Mutations in a minibinder against DsbD

The starting design was an 89-residue minibinder that sat against the bacterial thiol:disulfide interchange protein DsbD using its first two helices. Structures and outcomes here were all computed, and no affinity was measured.

Target sequence: MLKTFTWSLLAVAFSANAATAPYDELANAPAQIQTSLQEAKVTNKPVLVVFGANWCGDCKVLDMSLKTGPSAPLIQQHFKMVKVNVGKFDRNLDIAEAYGVPLKKGIPAVAILSIDGKVIYATKTGELADARNMGDTAIYDFFVKVASTKP

Starting binder sequence: SKEVKEAFLDYGGMYSYLAALLAEKYPEIFNQLENFKHAVFKGELSKEELKKMKDKIVKNLKKERKKTKDKEEKEIMSYLIEILNEAVQ

Predicted complex (target, then binder):
Amino acid sequence: MLKTFTWSLLAVAFSANAATAPYDELANAPAQIQTSLQEAKVTNKPVLVVFGANWCGDCKVLDMSLKTGPSAPLIQQHFKMVKVNVGKFDRNLDIAEAYGVPLKKGIPAVAILSIDGKVIYATKTGELADARNMGDTAIYDFFVKVASTKP
Amino acid sequence: SKEVKEAFLDYGGMYSYLAALLAEKYPEIFNQLENFKHAVFKGELSKEELKKMKDKIVKNLKKERKKTKDKEEKEIMSYLIEILNEAVQ
């Protein structure tokens, strides 16, 4: 694997750094959310919208915790997850505002949409903004709580 | 301290972004900024203990701000000093 990386490095799109970046800086977030709502109706799973950025250490830690920690099966079973890039607090701010997510309180931040697109939960006080130091158990407990929240 | 956390949260996103801009060139200051944030969120330190942490960071930011010729770095450091002083008075 390492011996073949010289060819992979020439093809930047396949670099390990590109594969590990949790936020797609080229994504059309409104379109992704609409597609996710369509899928949410089919699967009867609410949409979990995660706001963050690739410069954000806590955002990277949360993403890893949701992929590999005790939260991973919970997220996969209960939500359609969409990650929304906020860049340097210079993009997709209108989406966060519409969902009642105060990005100034810190990122990562989340909102949950019902299958009909209504906001049924939003972080308000930086609940996940110290994710680097919360640990997998506290992150899991947070998502257990919000997954059990009724509209 | 609950008082410090509430004041800090008004700037939590901007603080983290500005700290990240310093991470490559000023890793020691970056670690101090991240440790302060964690101490605020954990809530185990008194306001006086948080002030001692903040004063050390502000002193280091002022020192590096005086040394750098980069206008953007000076602005980043100035904003961080303001946030830190607003959070812990």

On binder helix 1, L9 lay against target K105 and T125, and D10 formed a salt bridge with K105. Binder G12 and G13 made backbone hydrogen bonds to the backbone of target K104, while binder Y17 rested on target W55, K88 and F89.

On helix 2, binder E34 paired with target R132, close to the like charge of target D58. Binder K37 formed a salt bridge with D58 and a hydrogen bond to the backbone of target A129. Binder H38 hydrogen-bonded to target D130 and N133, and binder F41 covered A129 and D130.

Each mutation was made in the working design, meaning the best binder up to that point, which was initially the starting design.

Design 1. Applied to the working design, K to L at position 37 was predicted to strongly disfavor binding. The lysine on helix 2 had engaged target D58 and the A129 backbone. Leucine has neither a charge nor a side-chain hydrogen-bond donor, and the variant could not be placed reliably on the target. Losing those polar contacts was the likely cause.

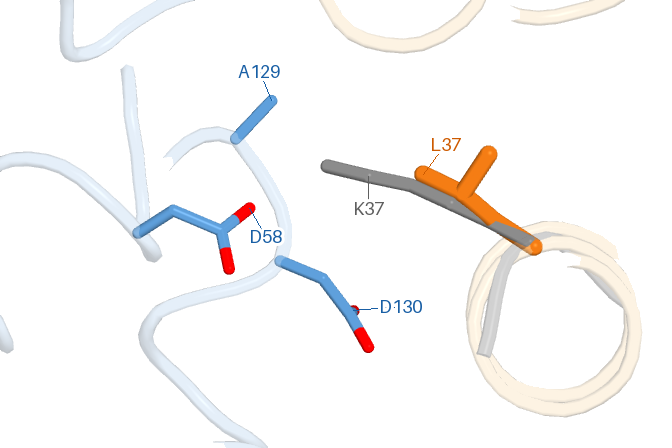
K to L at position 37, overlaid on the earlier pose near target D58, A129 and D130, with the old side chain gray, the new one orange and target residues blue. Only one of the repeated predictions is pictured each time, with dashes for its possible hydrogen bonds; the text follows the consensus of the predictions, so the two can differ.

Design 2. A to G at position 20: predicted binding deteriorated sharply versus the working design. The alanine had only grazed target W55, yet with glycine no dependable pose emerged. So small a contact hardly explains the loss. Glycine's flexibility may have loosened helix 1, which supplied much of the interface.

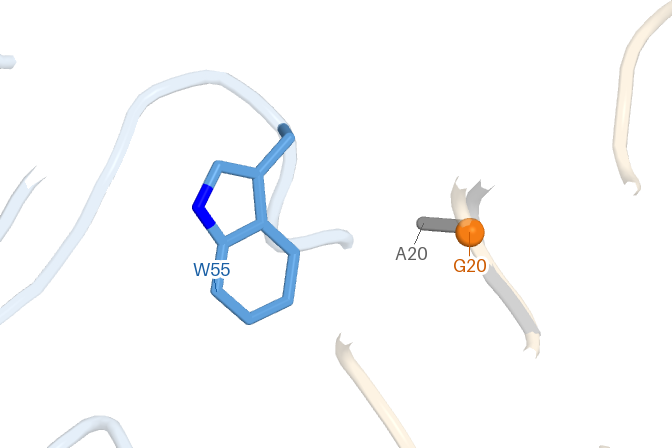
A to G at position 20, overlaid on the earlier pose beside target W55.

Design 3. K to R at position 37 was predicted to bind far more weakly than the working design. Arginine kept the positive charge, but the placement of the binder became uncertain. Charge alone was evidently not enough. Lysine's compact amino group may fit between target D58 and the A129 backbone in a way that a broad, flat guanidinium group cannot.

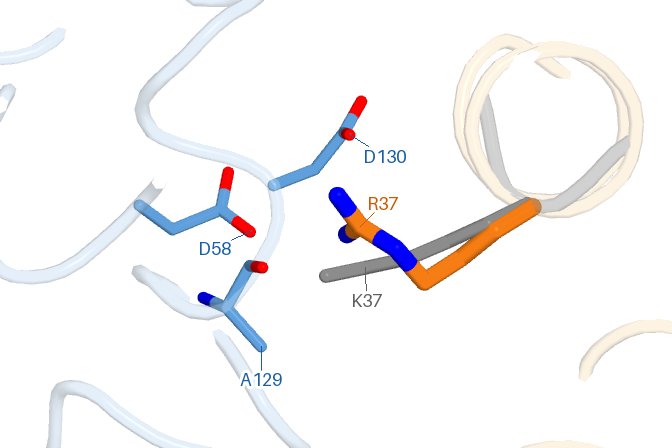
K to R at position 37, superimposed on the earlier pose with target D58, A129 and D130.

Design 4. In the working design, D to N at position 10 strongly disfavored binding in the prediction. The aspartate's salt bridge to target K105 became a hydrogen bond from a neutral amide, and the binder shifted on the target. Since the two side chains are nearly the same size, the result pointed to a need for negative charge on this part of helix 1.

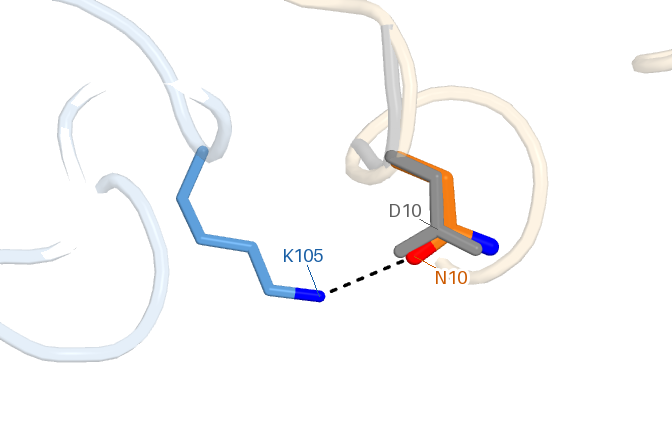
D to N at position 10 near target K105, with the old binder overlaid on the new pose.

Design 5. L to E at position 9: modelled binding fell far below that of the working design. The leucine on helix 1 had nestled against target K105 and T125, whereas the glutamate variant had no reliable pose. A nearby lysine might seem to invite an acid, but leucine probably used the nonpolar parts of these residues, where a carboxylate would be costly to bury.

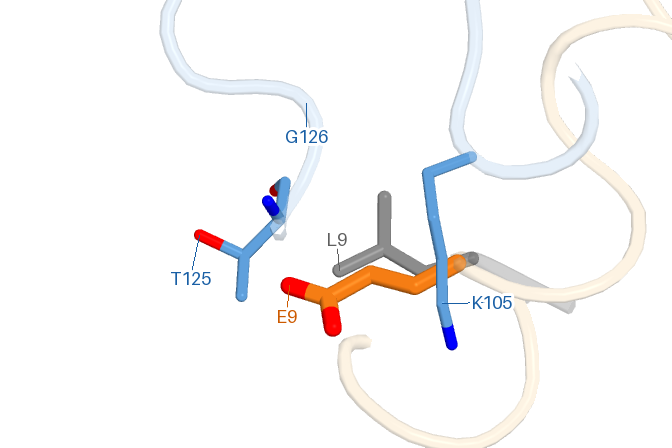
L to E at position 9, overlaid on the earlier pose near target K105, T125 and G126.

Design 6. H to Q at position 38 came out much weaker than the working design in predicted binding. The histidine on helix 2 had hydrogen-bonded to target D130 and N133 while lying against N133. Glutamine can also donate and accept hydrogen bonds, but it gave no trustworthy pose. The shape and rigidity of the ring may have mattered along with its polarity.

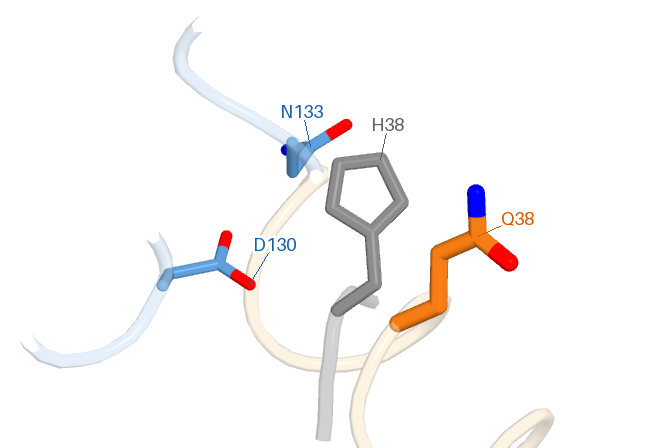
H to Q at position 38, with target D130 and N133.

Design 7. Applied to the working design, L to Y at position 9 was predicted to be very unfavorable for binding. A large, rigid ring replaced the branched side chain beside target K105 and T125, and the binder could no longer be positioned with confidence. Together with design 5, this suggested a site sensitive to shape as well as to charge.

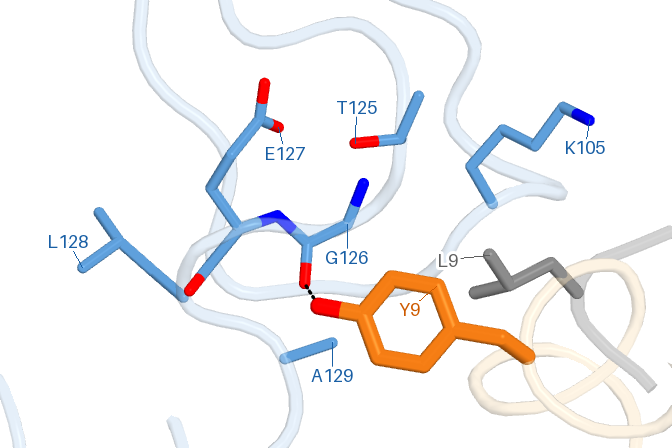
L to Y at position 9, with target K105 and residues T125 through A129.

Design 8. K to I at position 37: computed binding dropped steeply versus the working design. Like leucine, isoleucine could replace neither the salt bridge to target D58 nor the hydrogen bond to the A129 backbone, and no convincing pose was found. This polar site appeared to have little use for a hydrophobic side chain.

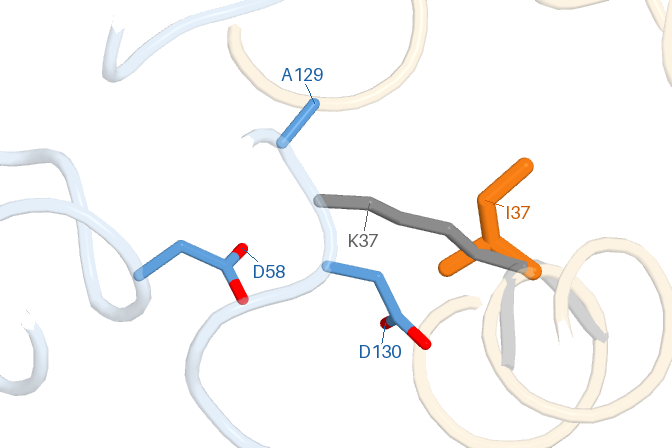
K to I at position 37, laid over the earlier pose near target D58, A129 and D130.

Design 9. H to R at position 38 was expected to bind far more weakly than the working design. Arginine might in principle have paired with target D130, but the variant had no well-defined pose. Its length may have been a poor match for the spot where histidine reached D130 and N133. The working design was still the starting sequence.

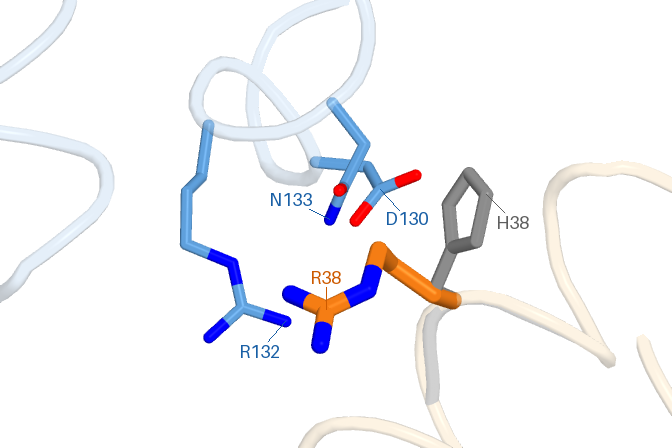
H to R at position 38, overlaid on the earlier pose with target D130, R132 and N133.

Design 10. Applied to the working design, D to E at position 10 was predicted to favor binding. Aspartate had formed a salt bridge with target K105, and glutamate kept it while also pairing with K104. The extra methylene presumably brought the same negative charge within reach of the neighboring lysine. This variant became the working design.

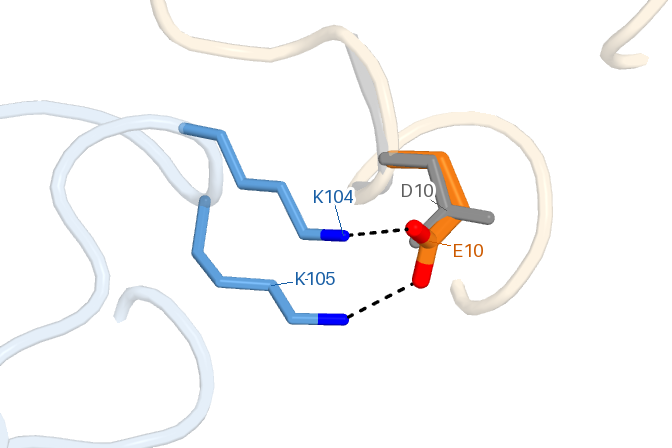
D to E at position 10 near target K104 and K105, with the old binder overlaid on the new pose.

Design 11. G to A at position 12: predicted binding improved over the working design. The backbone hydrogen bond to target K104 survived, and the new methyl group settled against K105. On helix 2, binder F41 also gained contact with target G126. The added packing probably helped, as may alanine's preference for a helix. A12 was carried forward with E10 in the new working design.

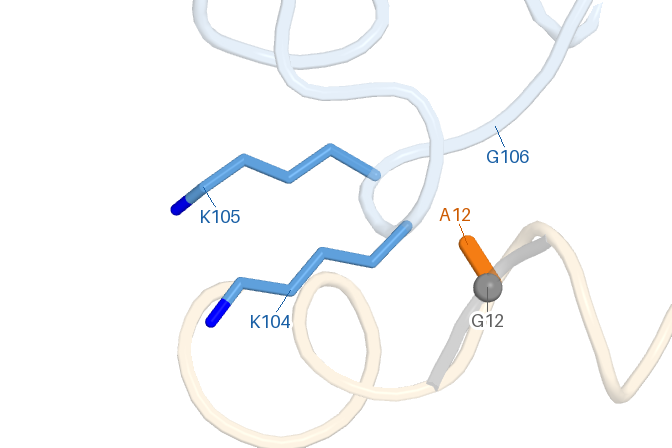
G to A at position 12, with target K104, K105 and G106.

Design 12. M to Q at position 14 was weaker than the working design in modelled binding. Both side chains only brushed target F89, so the local contacts did not explain the loss. The pose did shift, and the more polar glutamine may have changed how helix 1 was seated. M14 was retained.

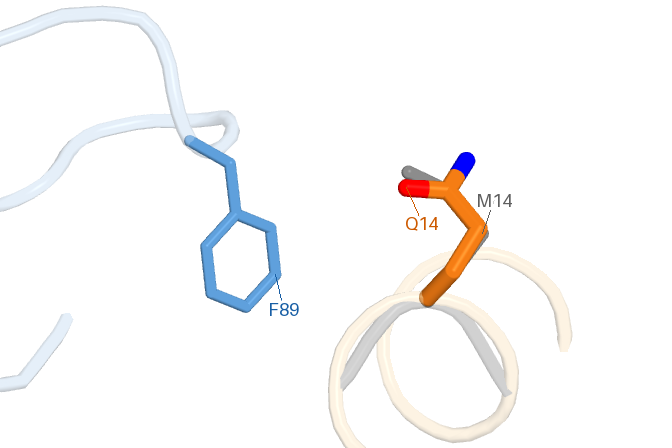
M to Q at position 14, beside target F89.

Design 13. Applied to the working design, F to W at position 41 was predicted to be roughly binding-neutral. Tryptophan covered target G126, A129 and D130, as phenylalanine had, and added a hydrogen bond to the G126 backbone. This end of the helix 2 contact surface apparently had room for a larger ring, but the new bond brought no clear benefit. F41 stayed.

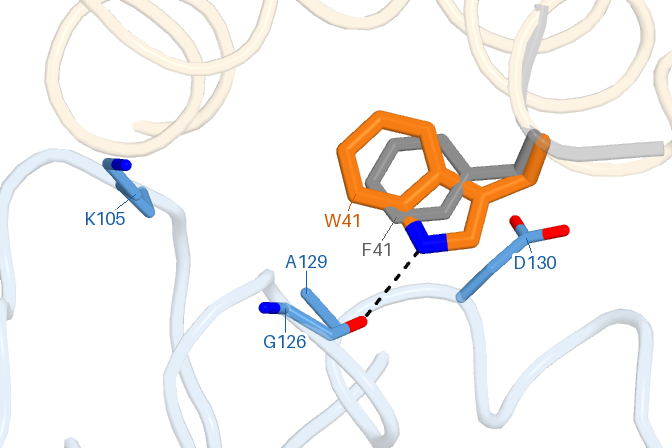
F to W at position 41, with target K105, G126, A129 and D130.

Design 14. L to Y at position 9, this time alongside E10 and A12: predicted binding deteriorated greatly versus the working design. Tyrosine lay against target K105 and T125, the same partners leucine had, so the contacts alone did not account for the drop. A poorer fit of the ring was plausible, and would agree with design 7.

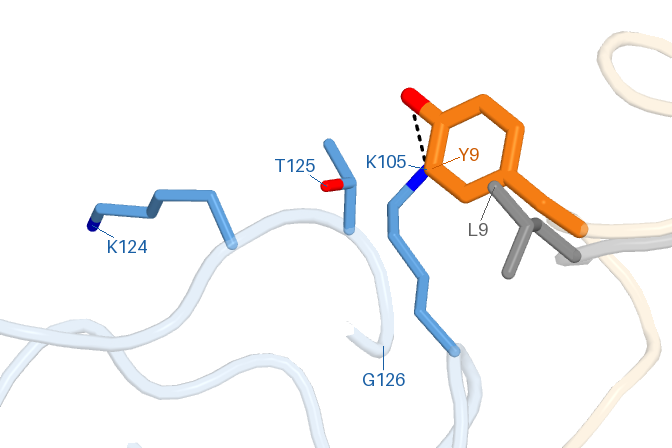
L to Y at position 9, with target K105, K124, T125 and G126.

Design 15. H to Y at position 38 was predicted to bind more weakly than the working design. By this stage the histidine hydrogen-bonded to target D130 and leaned on N133. Tyrosine touched both but lacked the hydrogen bond, and binder F41 lost its contact with target G126. The larger ring seemed to sacrifice a polar contact and disturb packing a helical turn away.

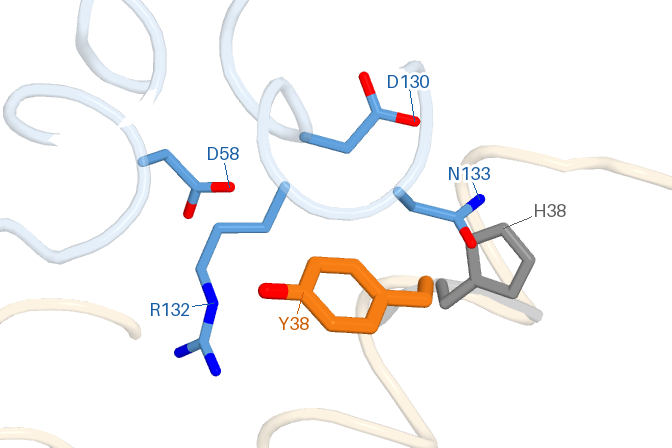
H to Y at position 38, with target D58, D130, R132 and N133.

Design 16. In the working design, E to F at position 10 strongly disfavored computed binding. The salt bridges to target K104 and K105 disappeared, leaving only a ring resting against K104. As with asparagine in design 4, a neutral side chain appeared unable to stand in for an acid facing these lysines.

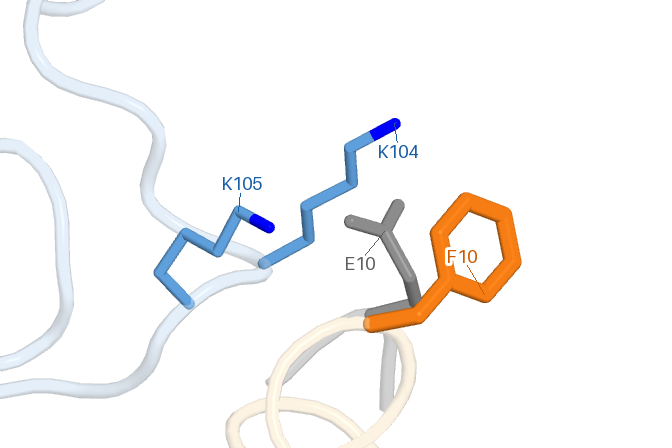
E to F at position 10, with target K104 and K105.

Design 17. L to F at position 9: predicted binding declined sharply from the working design. Phenylalanine still contacted target K105 and T125, so no lost partner explained the result. Because it lacks tyrosine's hydroxyl and also fared badly, the aromatic ring itself was the likelier problem. Hydrophobicity without leucine's shape seemed insufficient.

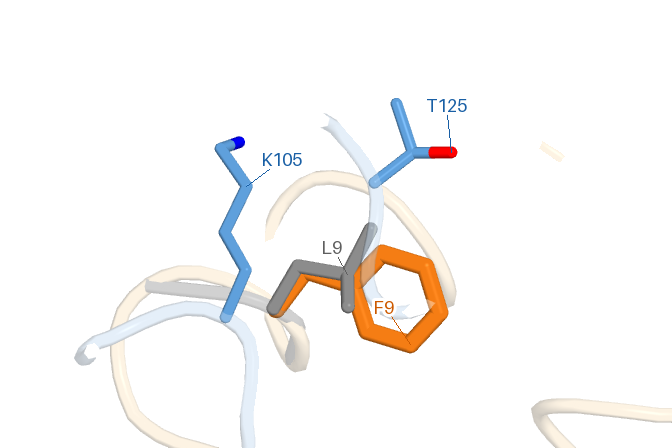
L to F at position 9 near target K105 and T125, with the old binder overlaid on the new pose.

Design 18. H to R at position 38, now in the presence of E10 and A12, was weaker than the working design in predicted binding. Arginine stayed against target N133 but lost the hydrogen bond to D130 and formed no salt bridge in its place. Binder F41 also lost touch with target G126. These losses echoed design 15, suggesting that histidine's compact ring suited both D130 and the neighboring packing.

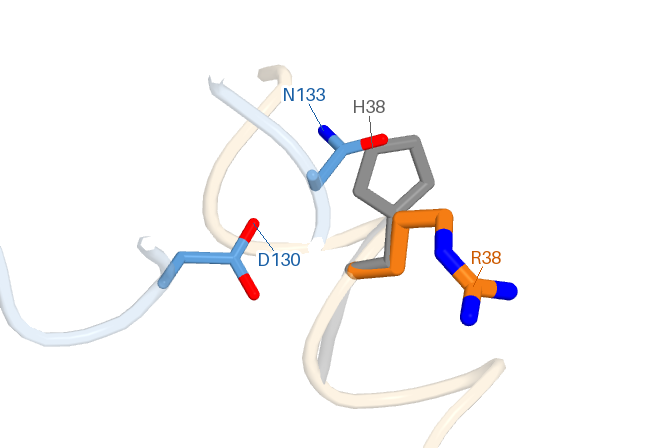
H to R at position 38 near target D130 and N133, with the old binder overlaid on the new pose.

The best binder overall was design 11, which combined D to E at position 10 with G to A at position 12. It was predicted to bind far better than the starting design, with a confidently modelled interface.

Final binder sequence: SKEVKEAFLEYAGMYSYLAALLAEKYPEIFNQLENFKHAVFKGELSKEELKKMKDKIVKNLKKERKKTKDKEEKEIMSYLIEILNEAVQ

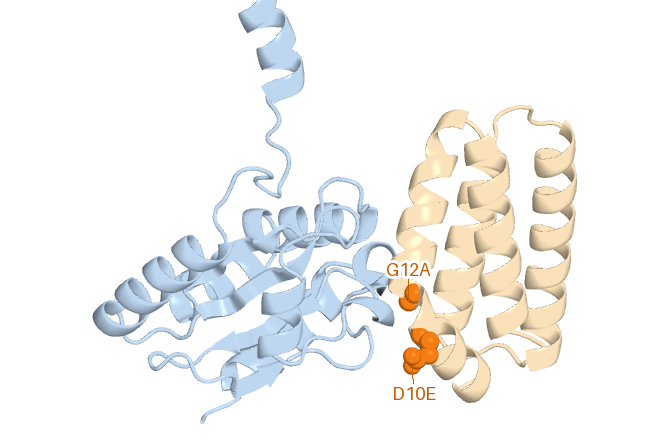
The final complex, with the target pale blue, the binder pale orange and the side chains that differ from the start shown as orange spheres.

On helix 1, the predictions favored a close fit around target K104 and K105. Binder position 10 called for an acid, with glutamate's reach preferred to aspartate's. Alanine at position 12 added packing while preserving the backbone hydrogen bond to K104. Leucine was preferred at position 9, against K105 and T125. Farther along, M14 fared better than glutamine and A20 far better than glycine, although both made little contact with the target.

On helix 2, the predictions favored lysine at position 37, for target D58 and the A129 backbone, and histidine at position 38, for D130 and N133. Position 41 accepted either phenylalanine or tryptophan over target G126, A129 and D130. Binder G13 at target K104, Y17 on W55 and K88, and E34 paired with R132 also belonged to the final interface, but their preferences were not tested.

The predictions argued against glutamate or aromatic rings at position 9, neutral residues at 10, leucine, isoleucine or arginine at 37, and glutamine, tyrosine or arginine at 38. Both modelled gains came from adding a single carbon beside the target's K104 and K105 while keeping the contacts the residue already made.